The starting design is an antibody Fv with no settled predicted position on its target, region 4 of sigma-70 from Actinomycetes. Every structure and binding outcome here is a computer prediction; none has been measured in the lab.

Target sequence: MLSGMTALEDLQKLAERVREASQALETLRQQRDALIRDVRRSTDHTVPEIAEAAGVSQATVKTVVRGVR

Starting design: VH: QITLKESGPTLVKPTQTLTLTCTFSGFSLGAGYIPISWIRQPPGKALEWLASITGADFKRYNPSLKSRLTVTKDTSKNQVVLTMTNMDPVDTATYYCARVVEGNLDYWGQGTLVTVSS VL: DIQMTQSPSSLSTSVGDRVTITCRASQDVSDDLAWYQQKPGKAPKLLIYDATSLQSGVASRFSGSGSGTDFTFTISSLQPEDVATYFCQQTYSPNPTFGQGTKLEIK

Binder residues are labelled heavy or light and numbered sequentially along each chain, not by an antibody scheme. Each step modifies the current lead, the best design so far, which is initially the starting design.

The first step makes heavy Y33E and P35A in CDR-H1, where neither old residue has dependable contacts. By prediction, this variant should bind the target less tightly than the current lead. Trading an aromatic ring for an acid and relaxing a proline leaves the placement uncertain, so contacts offer no explanation.

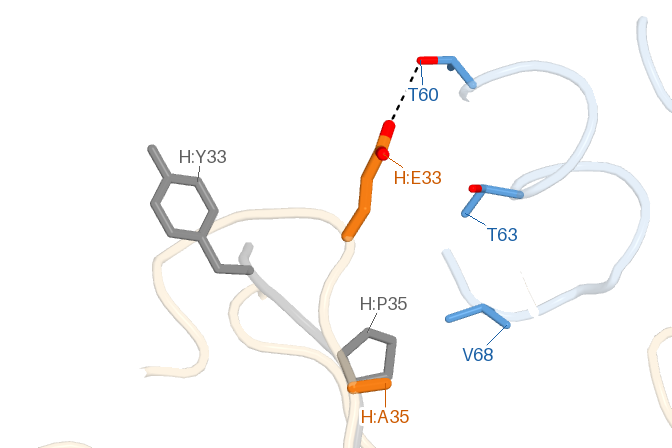
Heavy Y33E and P35A with target Thr60, Thr63 and Val68, the old binder overlaid on the new pose (old side chains gray, new ones orange, target residues blue). These views use one predicted model apiece and draw its polar contacts as dashes; some don't hold up in repeat predictions, and the text doesn't count them.

Next come heavy P35D and, in CDR-L3, light Y92Q, again replacing residues with no established partners. Given these changes, the binder is predicted to bind worse. Both swap a ring for a polar side chain, but the model remains too unsure to show which matters.

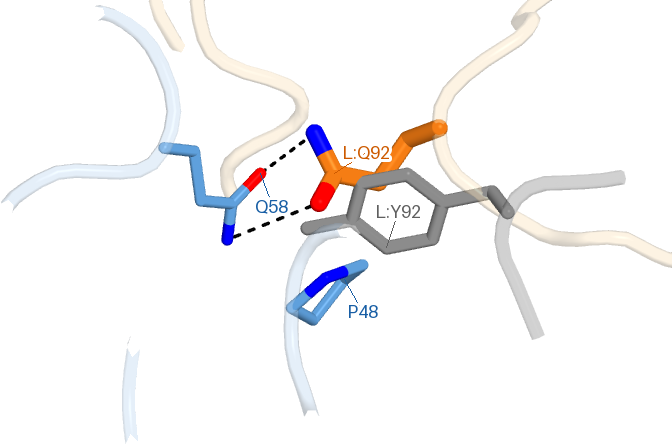
Light Y92Q with target Pro48 and Gln58.

The third step pairs heavy P35A with heavy F58S in CDR-H2; what the proline and phenylalanine touch is unresolved. Set against the current lead, the variant is predicted to bind more weakly. It finds no definite position either, leaving the cause open.

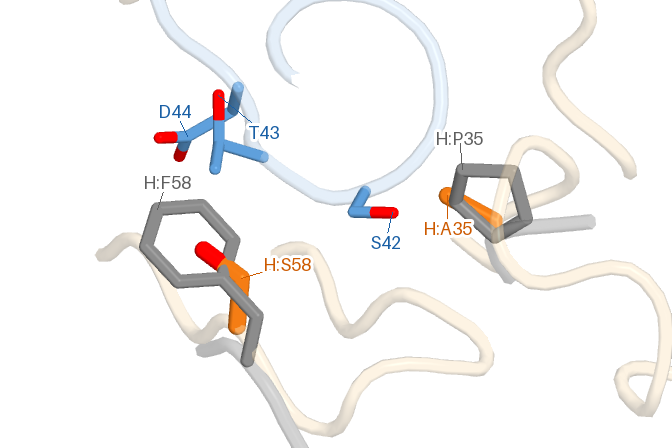
Heavy P35A and F58S with target Ser42, Thr43 and Asp44, the old binder overlaid on the new pose.

Light D31E lengthens a CDR-L1 aspartate whose partners cannot be assigned. It is worth a look because, while keeping the charge, it is predicted to impair binding. Side-chain length may matter here, though there is no trustworthy geometry to check.

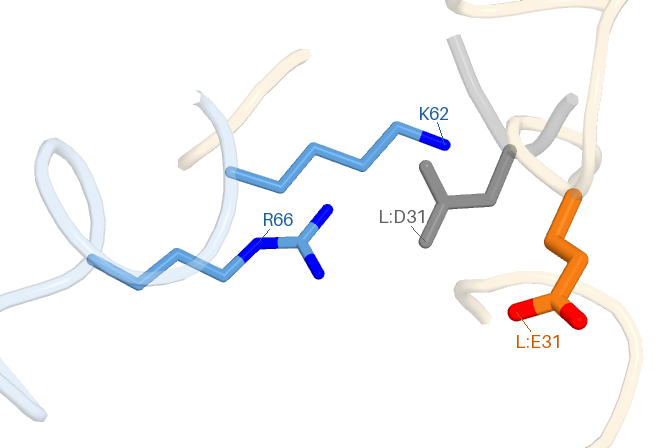
Light D31E with target Lys62 and Arg66.

Light D50S removes an acid from CDR-L2, and light Y92W enlarges an aromatic ring; neither original has reliable contacts. Introduce both and you get a decline in predicted binding. The complex is still poorly defined, so the reason is unclear. The starting design remains the current lead.

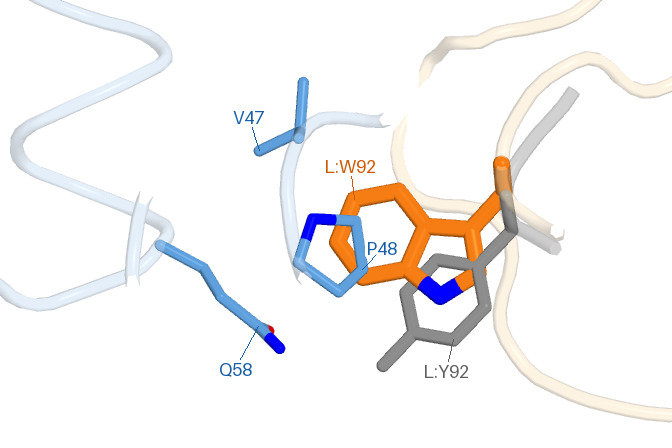
Light Y92W with target Val47, Pro48 and Gln58.

The sixth step combines heavy F58E with light T91I in CDR-L3, at positions with no dependable contacts. The pair leaves the binder's predicted hold on the target far tighter, and both changes are carried forward.

The complex is now well defined. Heavy Glu58 hydrogen-bonds to target His45 and rests against it, while light Ile91 only grazes target Arg40 and Thr46. A carboxylate can accept a hydrogen bond from histidine, which may help anchor the binder, but the two changes cannot be credited separately.

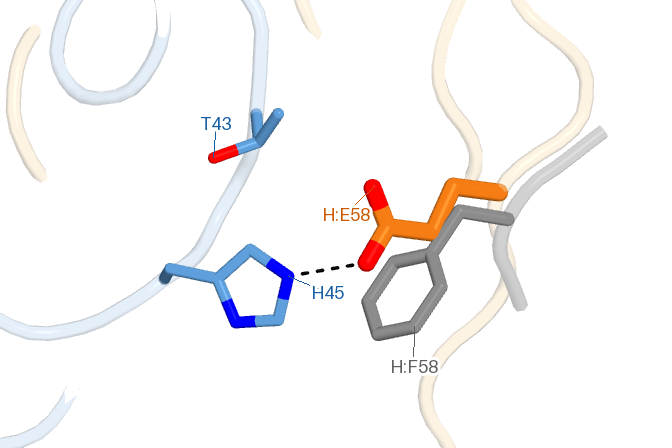
Heavy F58E with target Thr43 and His45.

Heavy I34P replaces a CDR-H1 isoleucine that makes no lasting contact with the target. As modelled, this variant should bind more tightly than the current lead, and it takes that place. Heavy Pro34 just brushes target Arg41, and heavy Tyr33 loses its packing against target Ser42. Those contacts hardly explain a gain; perhaps proline, by restricting the backbone, holds the loop in a useful shape.

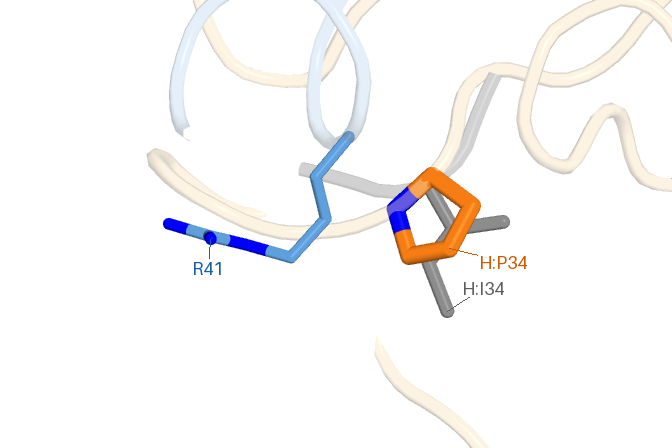
Heavy I34P with target Arg41.

The next changes are heavy V100Y in CDR-H3 and light Y49P in the framework. The old valine lightly touches target Asp44, and the old tyrosine grazes target Arg69. With both changes, the binder is expected to bind worse.

Heavy Tyr100 packs against target Asp44, which gains a salt bridge to heavy Arg60 but loses packing from heavy Pro35 and Ser52. Light Pro49 has no regular partner. The larger ring may crowd the site, or proline may strain the framework.

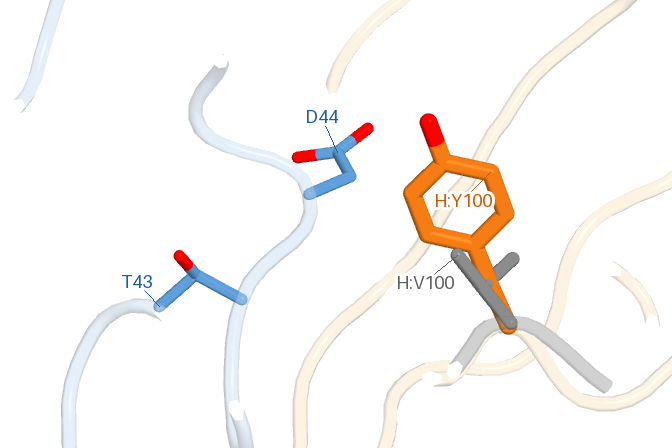
Heavy V100Y with target Thr43 and Asp44.

Heavy E58T and light D31Q neutralize two acids: the glutamate bonded to target His45, and an aspartate forming salt bridges with target Lys62 and Arg66. So, variant versus current lead: the variant is predicted to bind far more weakly.

Heavy Thr58 makes no sustained contact, light Gln31 merely skims target Lys62, and light Asp50 stops packing against target Arg66. Losing polar anchors on both chains probably accounts for the size of the drop.

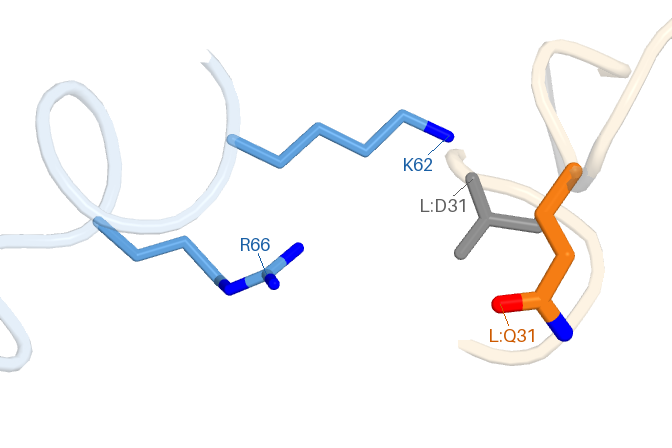
Light D31Q with target Lys62 and Arg66.

Heavy P35S replaces a proline lying against target Ser42, Thr43 and Asp44, where a helix gives way to a loop. It deserves attention because, by itself, it greatly impairs predicted binding. The binder no longer has a reliable placement. Proline likely supplies both a close-fitting surface and a constrained backbone that serine cannot reproduce.

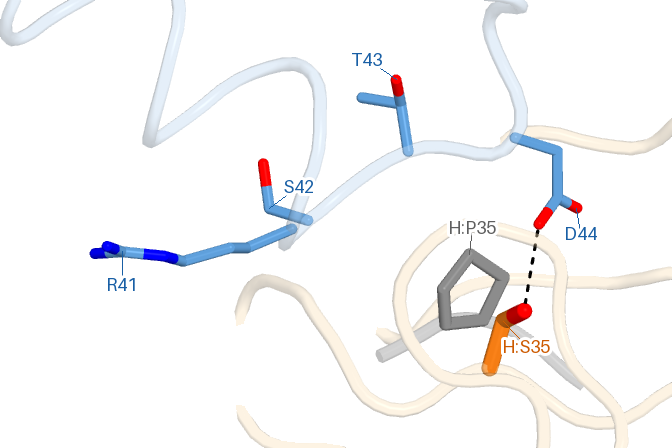
Heavy P35S with target Arg41, Ser42, Thr43 and Asp44.

Light S30D alters a CDR-L1 serine that hydrogen-bonds to target Lys62. Introduce it and you get no real shift in predicted binding, so the serine stays. Light Asp30 does form a salt bridge with that lysine. However, light Asp31 already pairs with it, and another acid may gain little over the hydrogen bond it replaces.

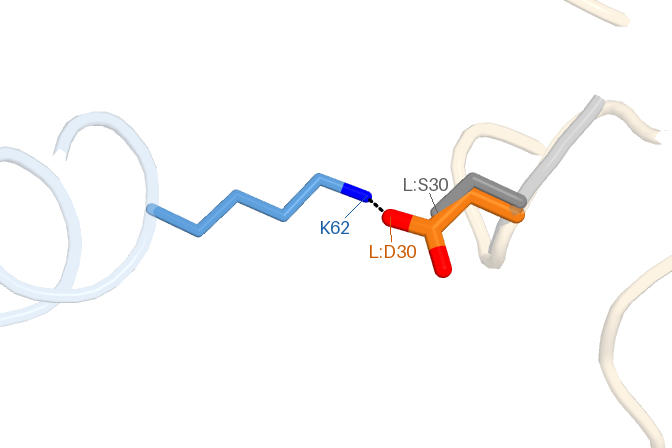
Light S30D with target Lys62.

Heavy Y33E and light S93N change marginal contacts: the tyrosine grazes target Arg41 and Ser42, and the CDR-L3 serine grazes target Thr46. Together they leave the predicted hold about as it was, and neither is kept.

The new residues touch the same partners just as faintly, which suggests why little happens. At target Asp44, a salt bridge from heavy Arg60 replaces packing by heavy Pro35, Ser52 and Arg60.

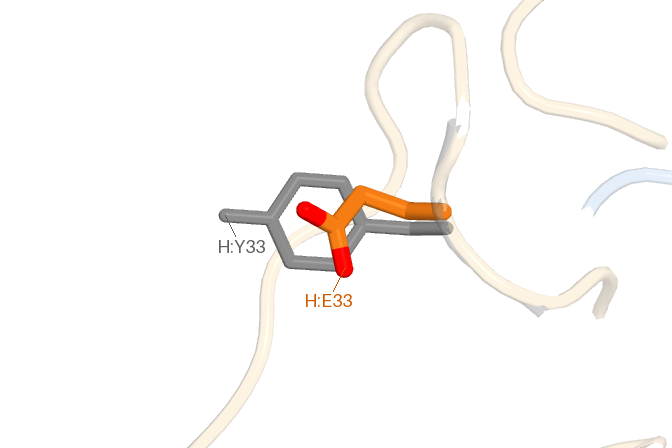
Heavy Y33E, with no target residue near enough to draw.

Light Y49L, D50G and S93I come together. Of the old residues, the aspartate packs against target Arg66 and forms a salt bridge with it, while the tyrosine and serine only brush target Arg69 and Thr46, respectively. The variant is expected to bind less tightly than the current lead.

Light Leu49 and Gly50 keep no consistent contact, and light Ile93 still skims target Thr46. The missing salt bridge is the likeliest cause, although this step does not isolate it.

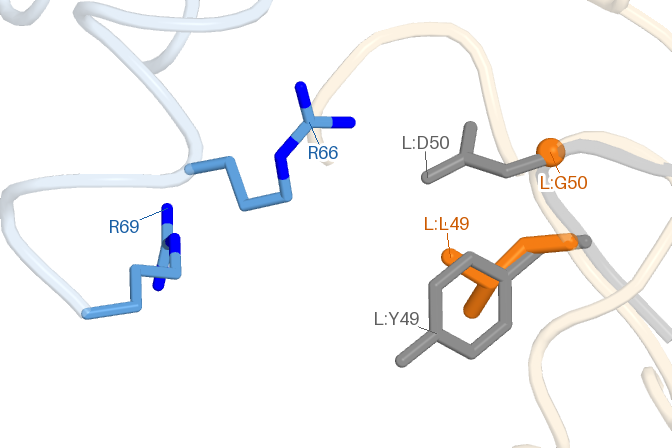
Light D50G and Y49L with target Arg66 and Arg69.

Heavy G103Y and light Y92W both add bulk. The CDR-H3 glycine sits just within reach of target Arg40 and Asp44; light Tyr92 lies against target Pro48 and Gln58 and hydrogen-bonds to the latter. Given this pair, the binder is predicted to bind far worse.

Its position becomes too uncertain to read contacts. There may be no room for a ring in place of glycine, and tryptophan lacks tyrosine's hydroxyl; either could contribute.

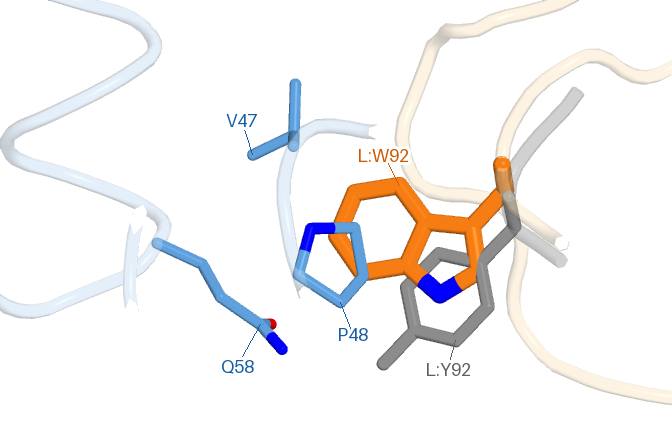
Light Y92W with target Val47, Pro48 and Gln58.

The next step makes heavy I36L, heavy E102R and light P94A. Heavy Ile36 has no regular target partner, and light Pro94 grazes target Thr46 and Glu49. Heavy Glu102, in CDR-H3, has packing and a backbone hydrogen bond with target Arg40, plus a salt bridge with target Arg69. Compared with the current lead, the variant is predicted to bind more weakly.

Heavy Arg102 keeps the contacts with target Arg40 and adds packing against target Val65, but the salt bridge disappears. The other replacements behave as their predecessors do, while heavy Glu58 loses its packing against target His45. A positive charge plausibly fits poorly among the target's arginines.

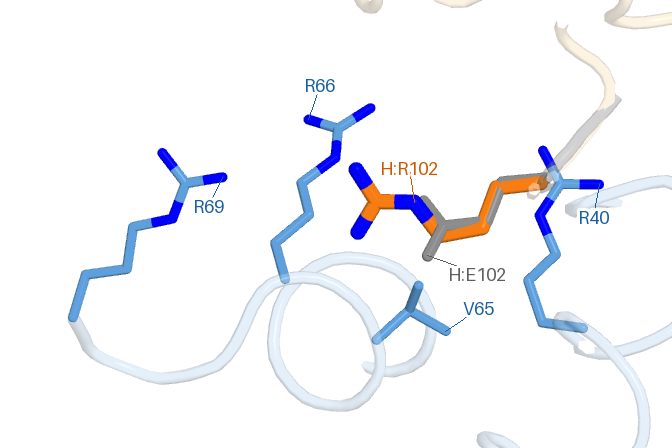
Heavy E102R with target Arg40, Val65, Arg66 and Arg69.

Now take heavy G32H, heavy Y33D and light Y49F. Heavy Gly32 has a backbone hydrogen bond with target Arg41, heavy Tyr33 brushes target Arg41 and Ser42, and light Tyr49 grazes target Arg69. The combination is worth a look because it improves predicted binding, and all three changes enter the current lead.

Heavy His32 keeps the backbone bond and adds packing and a hydrogen bond with target Asp38. Heavy Asp33 forms a salt bridge with target Arg41, which glutamate at this position does not manage in the earlier variant. Light Phe49 has no persistent contact. Target Asp44 pairs with heavy Arg60 and loses packing from heavy Pro35 and Ser52, a shift also seen in variants that do not improve. The new CDR-H1 pairings are therefore the more plausible source of the gain.

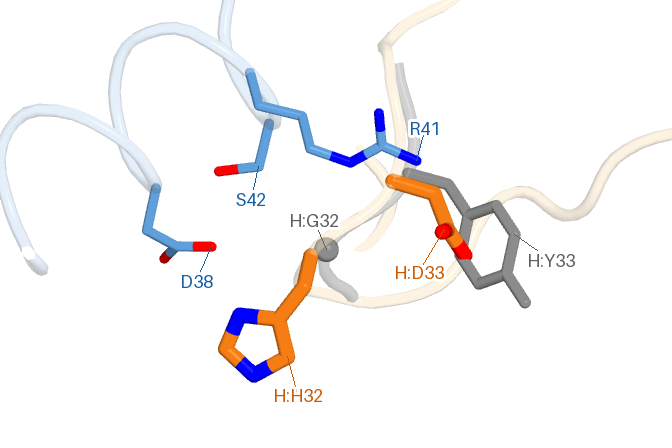
Heavy G32H and Y33D with target Asp38, Arg41 and Ser42.

Heavy H32D, P35V and E58N replace the histidine engaging target Asp38 and Arg41, the proline resting on target Ser42 and Thr43, and the glutamate bonded to target His45. Introduce them and you get a steep decline in predicted binding, so none is kept.

No dependable placement remains. Heavy Asp32 may repel target Asp38, valine may loosen the loop, and asparagine may fall short of target His45, but their shares cannot be separated.

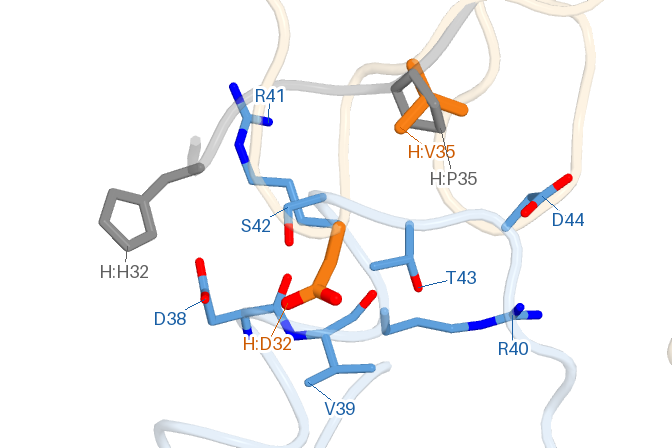
Heavy H32D and P35V with target Asp38 through Asp44, the variant overlaid on the earlier design's pose.

The best design overall carries heavy G32H, Y33D, I34P and F58E with light Y49F and T91I. Its modelled interface is well defined, and it is predicted to bind far better than the starting design.

Final design: VH: QITLKESGPTLVKPTQTLTLTCTFSGFSLGAHDPPISWIRQPPGKALEWLASITGADEKRYNPSLKSRLTVTKDTSKNQVVLTMTNMDPVDTATYYCARVVEGNLDYWGQGTLVTVSS VL: DIQMTQSPSSLSTSVGDRVTITCRASQDVSDDLAWYQQKPGKAPKLLIFDATSLQSGVASRFSGSGSGTDFTFTISSLQPEDVATYFCQQIYSPNPTFGQGTKLEIK

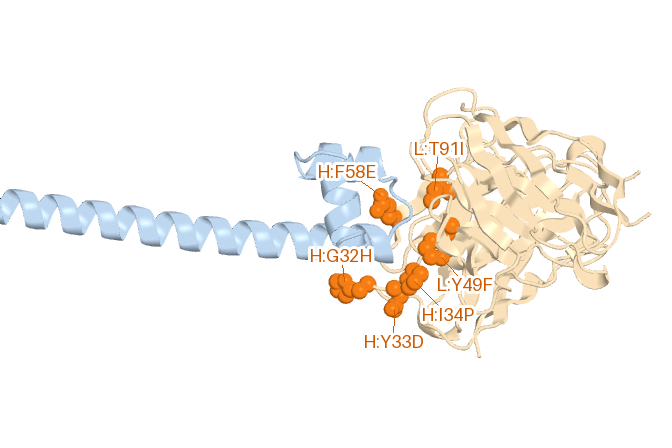
The whole final complex, with the target pale blue, the binder pale orange and side chains that differ from the start as orange spheres.

Against this target, the predictions favor acids facing the basic helical surface. Light Asp31 and Asp32 pair with target Lys62 and Arg66, and light Asp50 with target Arg66 and Arg69; a further acid at light position 30 adds nothing evident. Tyrosine appears to suit light position 92, offering a ring for target Pro48 and a hydrogen bond for target Gln58.

On the heavy chain, they favor histidine at 32 and aspartate at 33 opposite target Asp38 and Arg41, followed by prolines at 34 and 35 along target Arg41 to Thr43. The prolines have the cleanest support, since each is tested by a single change. The target's loop is met by polar partners: heavy Ser52 and Arg60 for target Asp44, and heavy Glu58 for target His45. Heavy Glu102 lies against target Arg40.

The predictions argue against replacing heavy Pro35 or lengthening light Asp31. With less certainty, because those changes come in groups, they also discourage removing the acids at light 31, light 50 or heavy 58, reversing the charge at heavy 102, replacing light Tyr92, putting proline at light 49, and adding large rings at heavy 100 or 103.